A binder at this site on head decoration protein, from Cloacibacillus, faces a mixed chemical problem. Acidic side chains and exposed backbone lie among hydrophobic patches, and any polar group that gives up water on binding needs a new partner. Our binder is a 77-residue minibinder. All structures and binding outcomes here come from computation, not measurement.

Target sequence: MRDLYTKLGSVDPTNLIAGSRYPIDHIGVTLAEDTGEIKKGTVLGKITATGVYVPVDSTAADGSESPICVLAEDIDTAILTDAVAYRCGYFYRDALIFGGSDTYEKHELEMQRLGLYMTKGVDEKGAVA

Starting binder, the first running best: SNVEIVIKPLDNAYILRIFLRRGSRLSEEEFKREAERIADDVIRKYGFELRFMFLSKHKGRNILNALLERKSSFSHQ

Folding the sequences together gives this model.
């Protein structure tokens, strides 16, 4: 009893969430089976035909070329495929993971339109807009 | 025990997962009832708010998933 409370006494605001300037909300997602370990911070797209989520990849043609959400936890898809993701939030750009050879530049504008905002953090004084 | 219970912190919430222990003879309905009772006990005992809860299955293993948040202490009335 006390052990559970002590373990839950703080939520670790890790290297993914940059702050609460923008709304944070969650969604449940089903990840594609047996696609390895998918890391917290992976930007996910949805395969239209099946409704399962995979890392976004701009070279896809199955719907997963477009971002939808950001995975909120590390998942080993050999063990578990139903996971929690952020539907919207404010993220450190360098903590985001994209599929294929994609970088944030490919998806940033569409993600912002969805409420998935990103920042470079304390390094933004000299950053190009 | 017929179940394994895991709680994992997320950035601003907790995910509670209750797994049917391998070798358990619980039916799917029995698992659902026991897992929901356990989740309710955790929510009530520790003052969580339930955001959502769903049942899932992976390779035959039943799982209850619950996203939990702490109740606000600034909810003055």
């Amino acid at each position: 009893m006390r052990d559970l409370y002590t373990k839950l006494g703080s939520v670790d605001p890790t290297n993914l969430i940059a702050g609460s300037r923008y709304p944070i909300d969650h969604i449940g997602v089903t990840l594609a089976e047996d696609t390895g370990e998918i890391k917290k911070g992976t930007v996910l797209g949805k395969i239209t035909a099946t409704g399962v989520y995979v890392p976004v990849d701009s070279t896809a043609a199955d719907g997963s070329e477009s971002p939808i959400c950001v995975l909120a936890e590390d998942i080993d898809t050999a063990i578990l495929t139903d996971a929690v993701a952020y539907r919207c939030g404010y993220f450190y750009r360098d903590a985001l993971i994209f599929g294929g050879s994609d970088t944030y530049e490919k998806h940033e504008l569409e993600m912002q339109r969805l409420g998935l905002y990103m920042t470079k953090g304390v390094d933004e004084k000299g950053a190009v807009a | 025990s017929n179940v394994e219970i895991v709680i994992k912190p997320l950035d601003n919430a907790y995910i509670l997962r209750i797994f049917l222990r391998r070798g358990s003879r619980l039916s799917e309905e029995e698992f659902k009832r026991e897992a929901e009772r356990i989740a309710d006990d955790v929510i009530r005992k520790y003052g969580f708010e339930l955001r959502f809860m769903f049942l899932s299955k992976h390779k035959g293993r039943n799982i209850l998933n619950a996203l939990l948040e702490r109740k606000s202490s600034f909810s003055h009335q």

## Trial 1: positions 26 and 52

The binder mutations are L26->M and F52->V. L26 has no lasting target contact, while F52, on strand 3, rests against the target's H26 and V84. Under this variant, interaction with the target is predicted to be disfavoured, so the running best stands. M26 stays uninvolved, and V52 keeps H26 but loses V84. Valine may be too short for this patch.

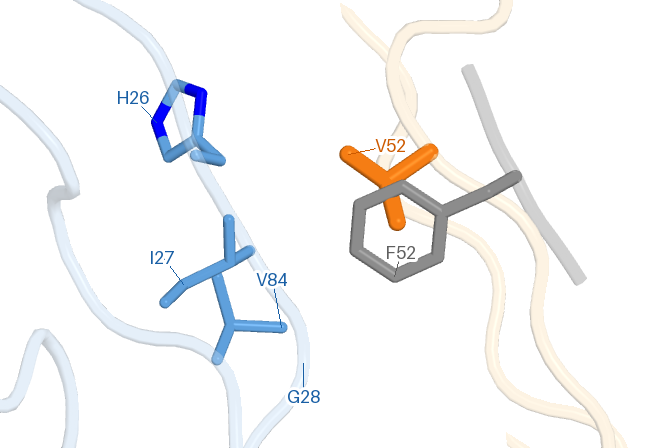
F52->V near target H26, I27, G28 and V84, with the old side chain gray, the new one orange and target residues blue. Dashes in these pictures mark polar contacts in a single prediction; only those that persist from model to model count as bonds in the text.

## Trial 2: positions 8 and 17

K8->R and R17->K exchange the binder's basic side chains. Both original residues form salt bridges with target E73. K8 also hydrogen-bonds to the target's D74 backbone, while R17 bonds to its D82 backbone and touches its L80. The variant is predicted to bind far more loosely and is dropped. No reliable pose emerges. Charge is conserved, so side-chain geometry probably matters.

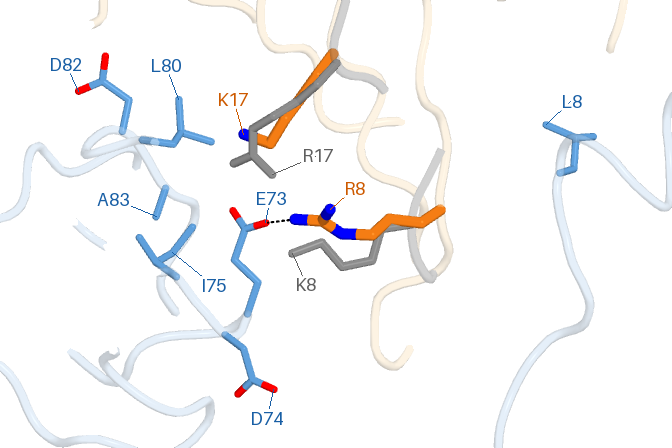
K8->R and R17->K near target E73, D74, L80 and D82.

## Trial 3: positions 11, 59 and 63

Next come D11->N, K59->Q and I63->E. The binder's loop residue D11 hydrogen-bonds to target T14 and Y86, touches I17 and pairs with K40. Binder K59 pairs with target E33 and D34, and binder I63 grazes target L80. The predicted grip is greatly loosened, and the variant is discarded. Its placement is uncertain, but neutralizing salt-bridge partners and adding an acid beside leucine could each be costly.

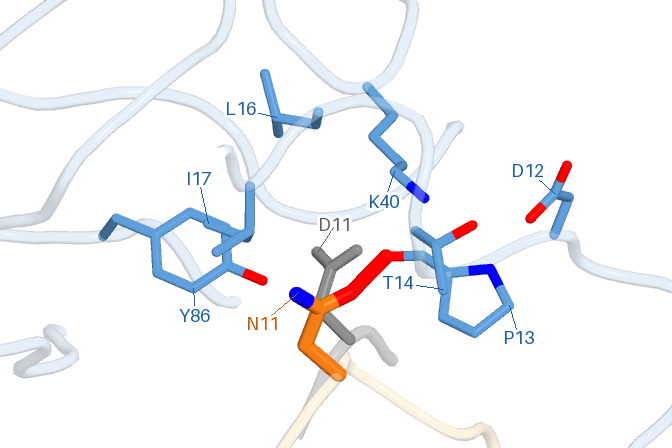
D11->N near target T14, I17, K40 and Y86.

## Trial 4: positions 11 and 14

D11->I replaces that same aspartate. Y14->W replaces a strand 2 tyrosine that lies against target L8 and V11 and hydrogen-bonds to the L8 backbone. This variant is expected to bind much worse and is set aside. Binder I11 touches target T14 and I17, and W14 retains only its nonpolar contact with L8. Greater hydrophobicity apparently cannot repay the lost polar bonds.

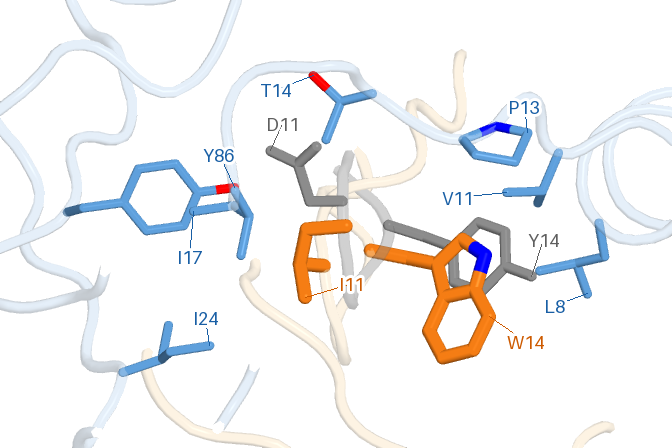
D11->I and Y14->W near target L8, V11, T14 and I17.

## Trial 5: positions 8 and 51

K8->R returns, now with R51->M. Binder K8 engages target E73 and D74, whereas R51 has no persistent partner. Predicted interaction is essentially unaffected, and the running best stays. R8 only brushes E73 and D74, and M51 brushes target H26. The lysine's bonds seem dispensable here, which shifts suspicion in trial 2 toward R17->K.

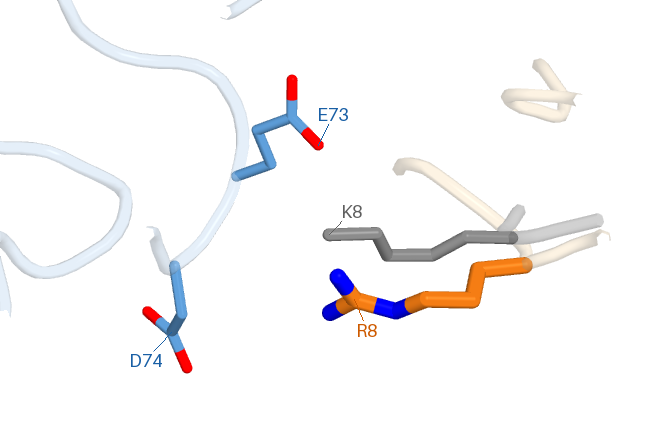
K8->R beside target E73 and D74.

## Trial 6: positions 58, 67 and 70

The mutations are H58->N, L67->H and R70->W. Binder H58 nestles against the target's loop from T77 to T81, hydrogen-bonding to its backbone and to E33. On strand 4, L67 meets target H26 and R70 meets target Y5. The variant is modelled to bind far more loosely and is rejected. No dependable pose is found. Losing the well-connected histidine is a plausible cause, though the other mutations may contribute.

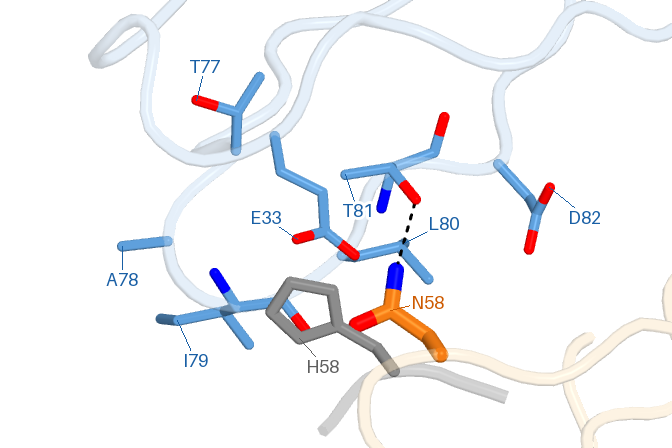
H58->N near target E33 and the loop from T77 to T81.

## Trial 7: positions 17 and 67

R17->A and L67->V shorten the binder residues that reach target E73, L80 and D82, and target H26, respectively. The computed grip is greatly loosened, so neither is kept. The complex cannot be modelled with confidence. Alanine offers neither arginine's charge nor its reach, a likely cost, but valine's share is unknown.

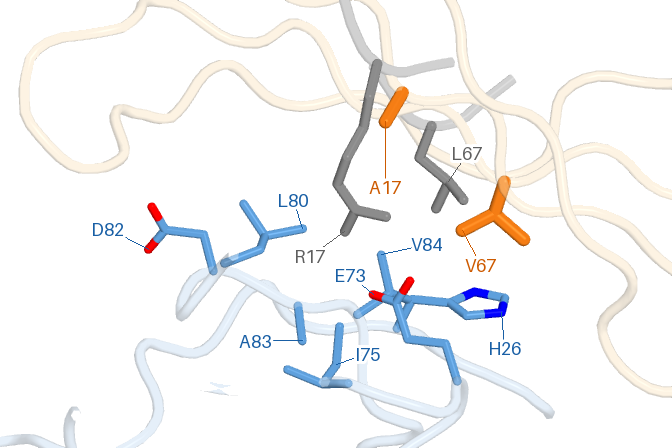
R17->A and L67->V near target H26, E73, L80 and D82.

## Trial 8: positions 13 and 17

A13->Y enlarges a binder loop residue with no regular target contact, and R17->W replaces the arginine paired with target E73. The prediction is much worse binding, leaving the running best unchanged. Again the pose is unresolved. Tryptophan has bulk but cannot form a salt bridge, so size alone seems a poor substitute.

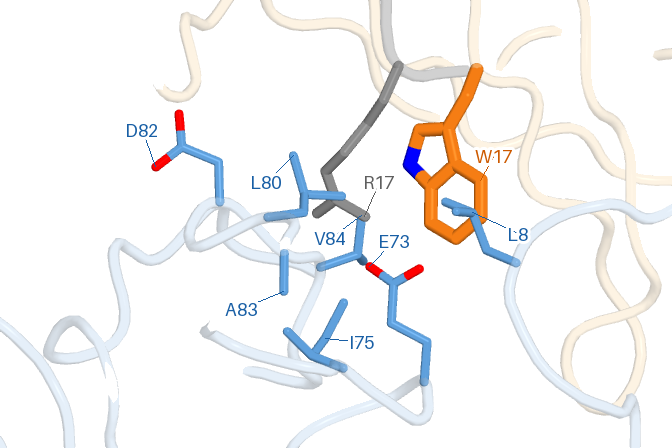
R17->W near target E73, L80 and D82.

## Trial 9: positions 17 and 54

R17->K now accompanies F54->L. Both original residues contact target D82, the arginine through a backbone hydrogen bond and the phenylalanine by lying against it. Interaction is predicted to be strongly disfavoured, and the pair is dropped. K17 keeps target E73 and L80 but loses the backbone bond, while L54 scarcely reaches D82. Arginine's branched guanidinium group may serve partners that lysine's amine cannot reach together.

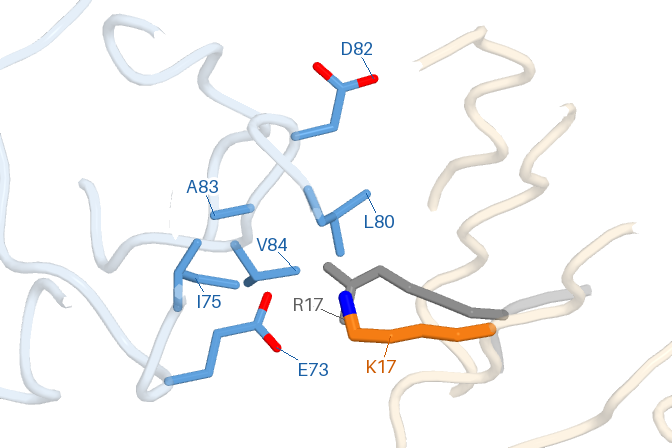
R17->K near target E73, L80 and D82.

## Trial 10: positions 7 and 54

The mutations are I7->L and F54->M. Binder I7, on strand 1, touches L4 and L8 of the target's helix, and F54 rests against target D82. This variant is predicted to bind more tightly and becomes the running best, carrying both mutations forward.

L7 has no sustained contact here, while M54 keeps D82. Elsewhere, binder S56 gains a hydrogen bond to D82, F52 reaches target I27, and L67 reaches target V84. Flexible methionine may let the strands settle closer, though neither mutation is tested alone.

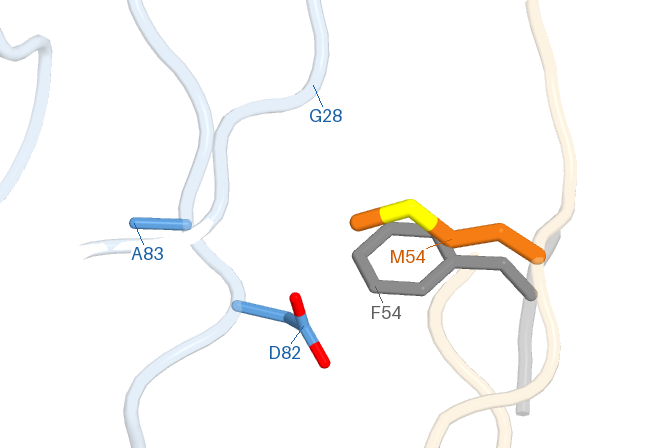
F54->M near target G28, D82 and A83.

## Trial 11: positions 15 and 46

I15->V trims a binder residue touching target V84. Y46->H alters a helix residue that lacks a stable contact in the running best. The predicted grip stays about as it was, and neither is adopted. V15 still meets V84 and H46 remains free, suggesting that a smaller hydrophobic group suffices at position 15.

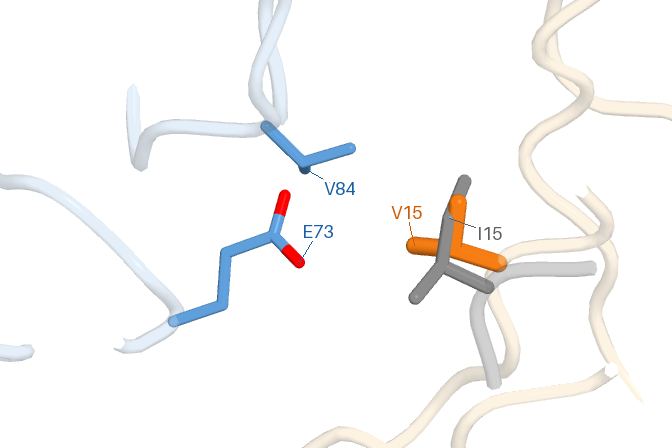
I15->V near target E73 and V84.

## Trial 12: positions 5 and 10

I5->K changes a binder residue without a regular target partner, and L10->A shortens one now touching target V84. The variant is expected to bind about the same, so the running best holds. K5 finds no partner, and A10 skims target D12, A72 and Y86. Leucine's bulk appears unnecessary here.

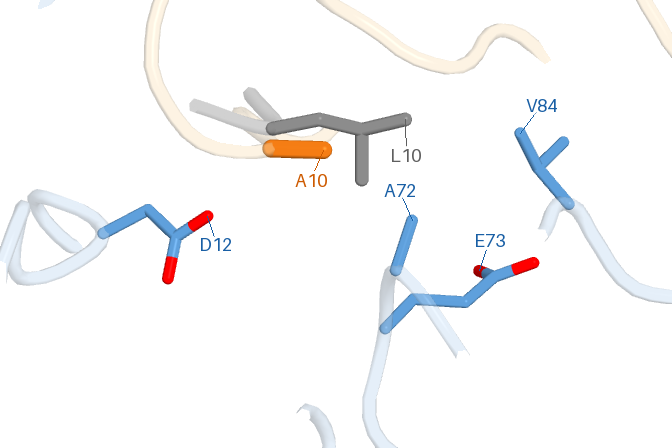
L10->A near target D12, A72, E73 and V84.

## Trial 13: positions 6, 15 and 65

Here we combine V6->I, I15->V and N65->D. Binder V6 has no lasting contact, I15 touches target V84, and N65 grazes target D82. Predicted interaction is disfavoured, and the variant is discarded. I6 stays uninvolved and V15 keeps V84, but D65 puts a negative charge close to D82. Since I15->V is tolerated in trial 11, repulsion is the likeliest explanation.

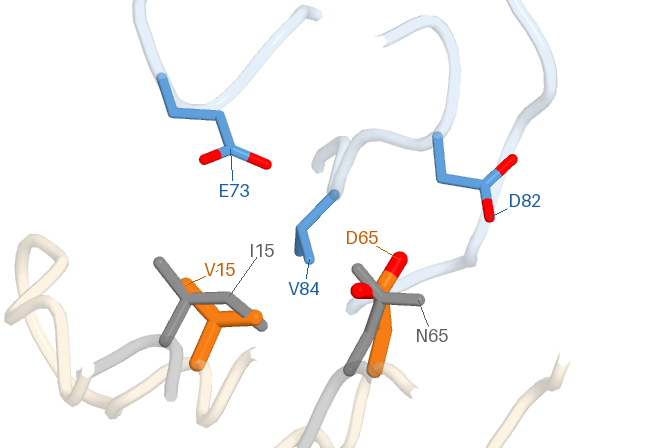
I15->V and N65->D near target E73, D82 and V84.

## Trial 14: positions 12, 52 and 65

The mutations are N12->D, F52->M and N65->S. Binder N12 hydrogen-bonds to target H26, F52 covers target H26, I27 and G28, and N65 grazes target D82. The variant is modelled to bind more tightly, and all three mutations enter the running best.

Binder D12 keeps the H26 bond and also touches and hydrogen-bonds to target Y86. Its neighbour D11 gives up Y86 and bonds to the target's L16 and I17 backbone. M52 keeps H26 and I27, while S65 has no persistent contact. The richer network around the loop aspartates may explain the gain, though the contributions cannot be separated.

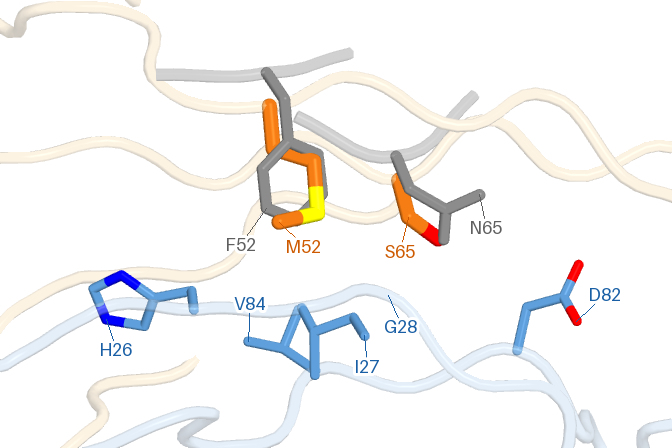
F52->M and N65->S near target H26, I27, G28 and D82.

## Trial 15: positions 12, 17 and 59

D12->A, R17->K and K59->A alter the binder's links to target H26 and Y86, to E73, L80 and D82, and to D34, respectively. The predicted grip is greatly loosened, and the running best stands. Both alanines lose their partners, and K17 again keeps E73 and L80 but misses the D82 backbone. The polar losses probably add up.

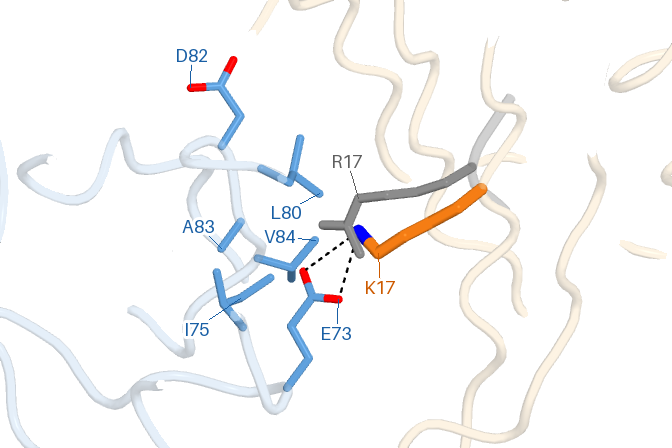
R17->K near target E73, L80 and D82.

## Trial 16: positions 56 and 67

S56->M replaces a binder serine hydrogen-bonded to target D82, and L67->F enlarges the leucine against target H26 and V84. This variant is predicted to bind worse and is not kept. M56 touches target T81 and D82 without that bond, while F67 keeps the leucine's partners. The missing hydroxyl or the added bulk could be responsible.

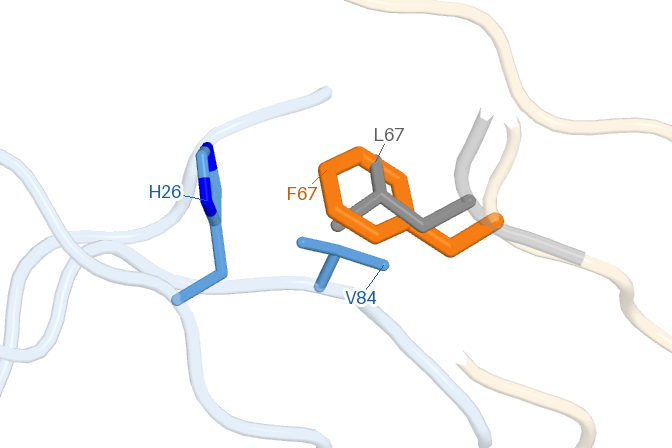
L67->F beside target H26 and V84.

## Trial 17: positions 11, 54 and 67

The mutations are D11->F, M54->L and L67->Y. Binder D11 engages target K40 and the L16 and I17 backbone. M54 now only skims target G28, A83 and V84, and L67 meets target H26 and V84. Computed interaction is strongly disfavoured, and the variant is dropped.

F11 touches target T14, I17 and I24, L54 meets D82, and Y67 gains a hydrogen bond to H26 but loses V84. Both D11's polar bonds and those of neighbouring binder D12 vanish, suggesting that the loop's network depends on aspartate at 11.

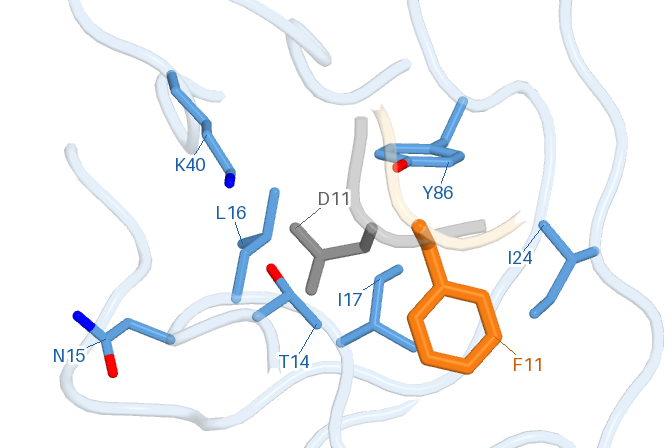
D11->F near target T14, L16, I17, I24 and K40.

## Trial 18: positions 11, 12 and 46

D11->S and D12->W replace the binder aspartates holding target L16, I17 and K40, and H26 and Y86, respectively. Y46->L replaces a tyrosine now against target L4 and Y5. The variant is predicted to bind far more loosely and is rejected. S11 makes only glancing contacts, W12 leans on target I17, and L46 loses the target's helix. Dismantling the loop's polar network is the probable main cost.

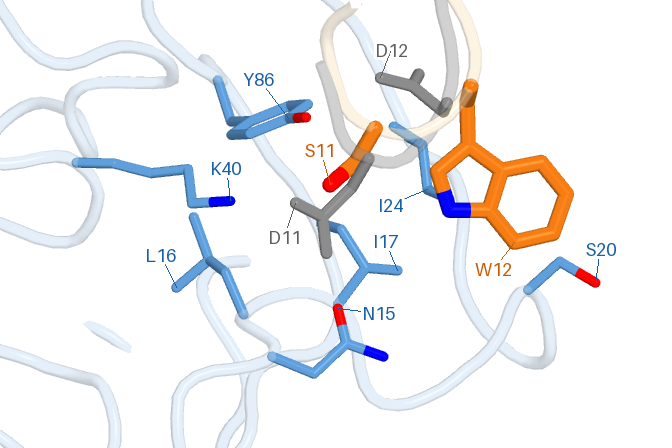
D11->S and D12->W near target L16, I17, K40 and Y86.

## What this target wants

The overall best comes from trial 14 and carries I7->L, N12->D, F52->M, F54->M and N65->S. It is predicted to bind far better than the starting binder, with a confidently modelled interface.

Final sequence: SNVEIVLKPLDDAYILRIFLRRGSRLSEEEFKREAERIADDVIRKYGFELRMMMLSKHKGRNILSALLERKSSFSHQ

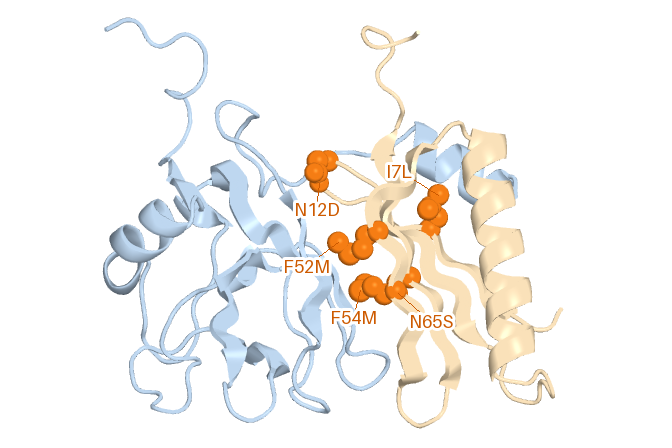
The whole final complex, with the target pale blue, the binder pale orange and side chains that differ from the start as orange spheres.

Because mutations arrive in groups, the preferences at individual positions remain inferences. The predictions favor precisely placed polar groups on the binder: aspartate at 11 for target K40 and the nearby backbone, aspartate at 12 for target H26 and Y86, and arginine at 17 for target E73 and the D82 backbone. Every variant replacing binder D11 or R17 is predicted to be far worse. Histidine at 58, fitted into the target's T77 to T81 loop, and serine at 56, bonded to target D82, also look worth keeping.

Around these anchors, the predictions favor methionine at binder positions 52 and 54, leucine at 67 against target H26 and V84, and tyrosine at 14 against target L8 and V11. Positions 8, 10 and 15 appear more forgiving. They disfavor an acid beside target D82, lysine as a stand-in for R17, and hydrophobic bulk in place of a side chain whose charge or hydrogen bond already has a partner.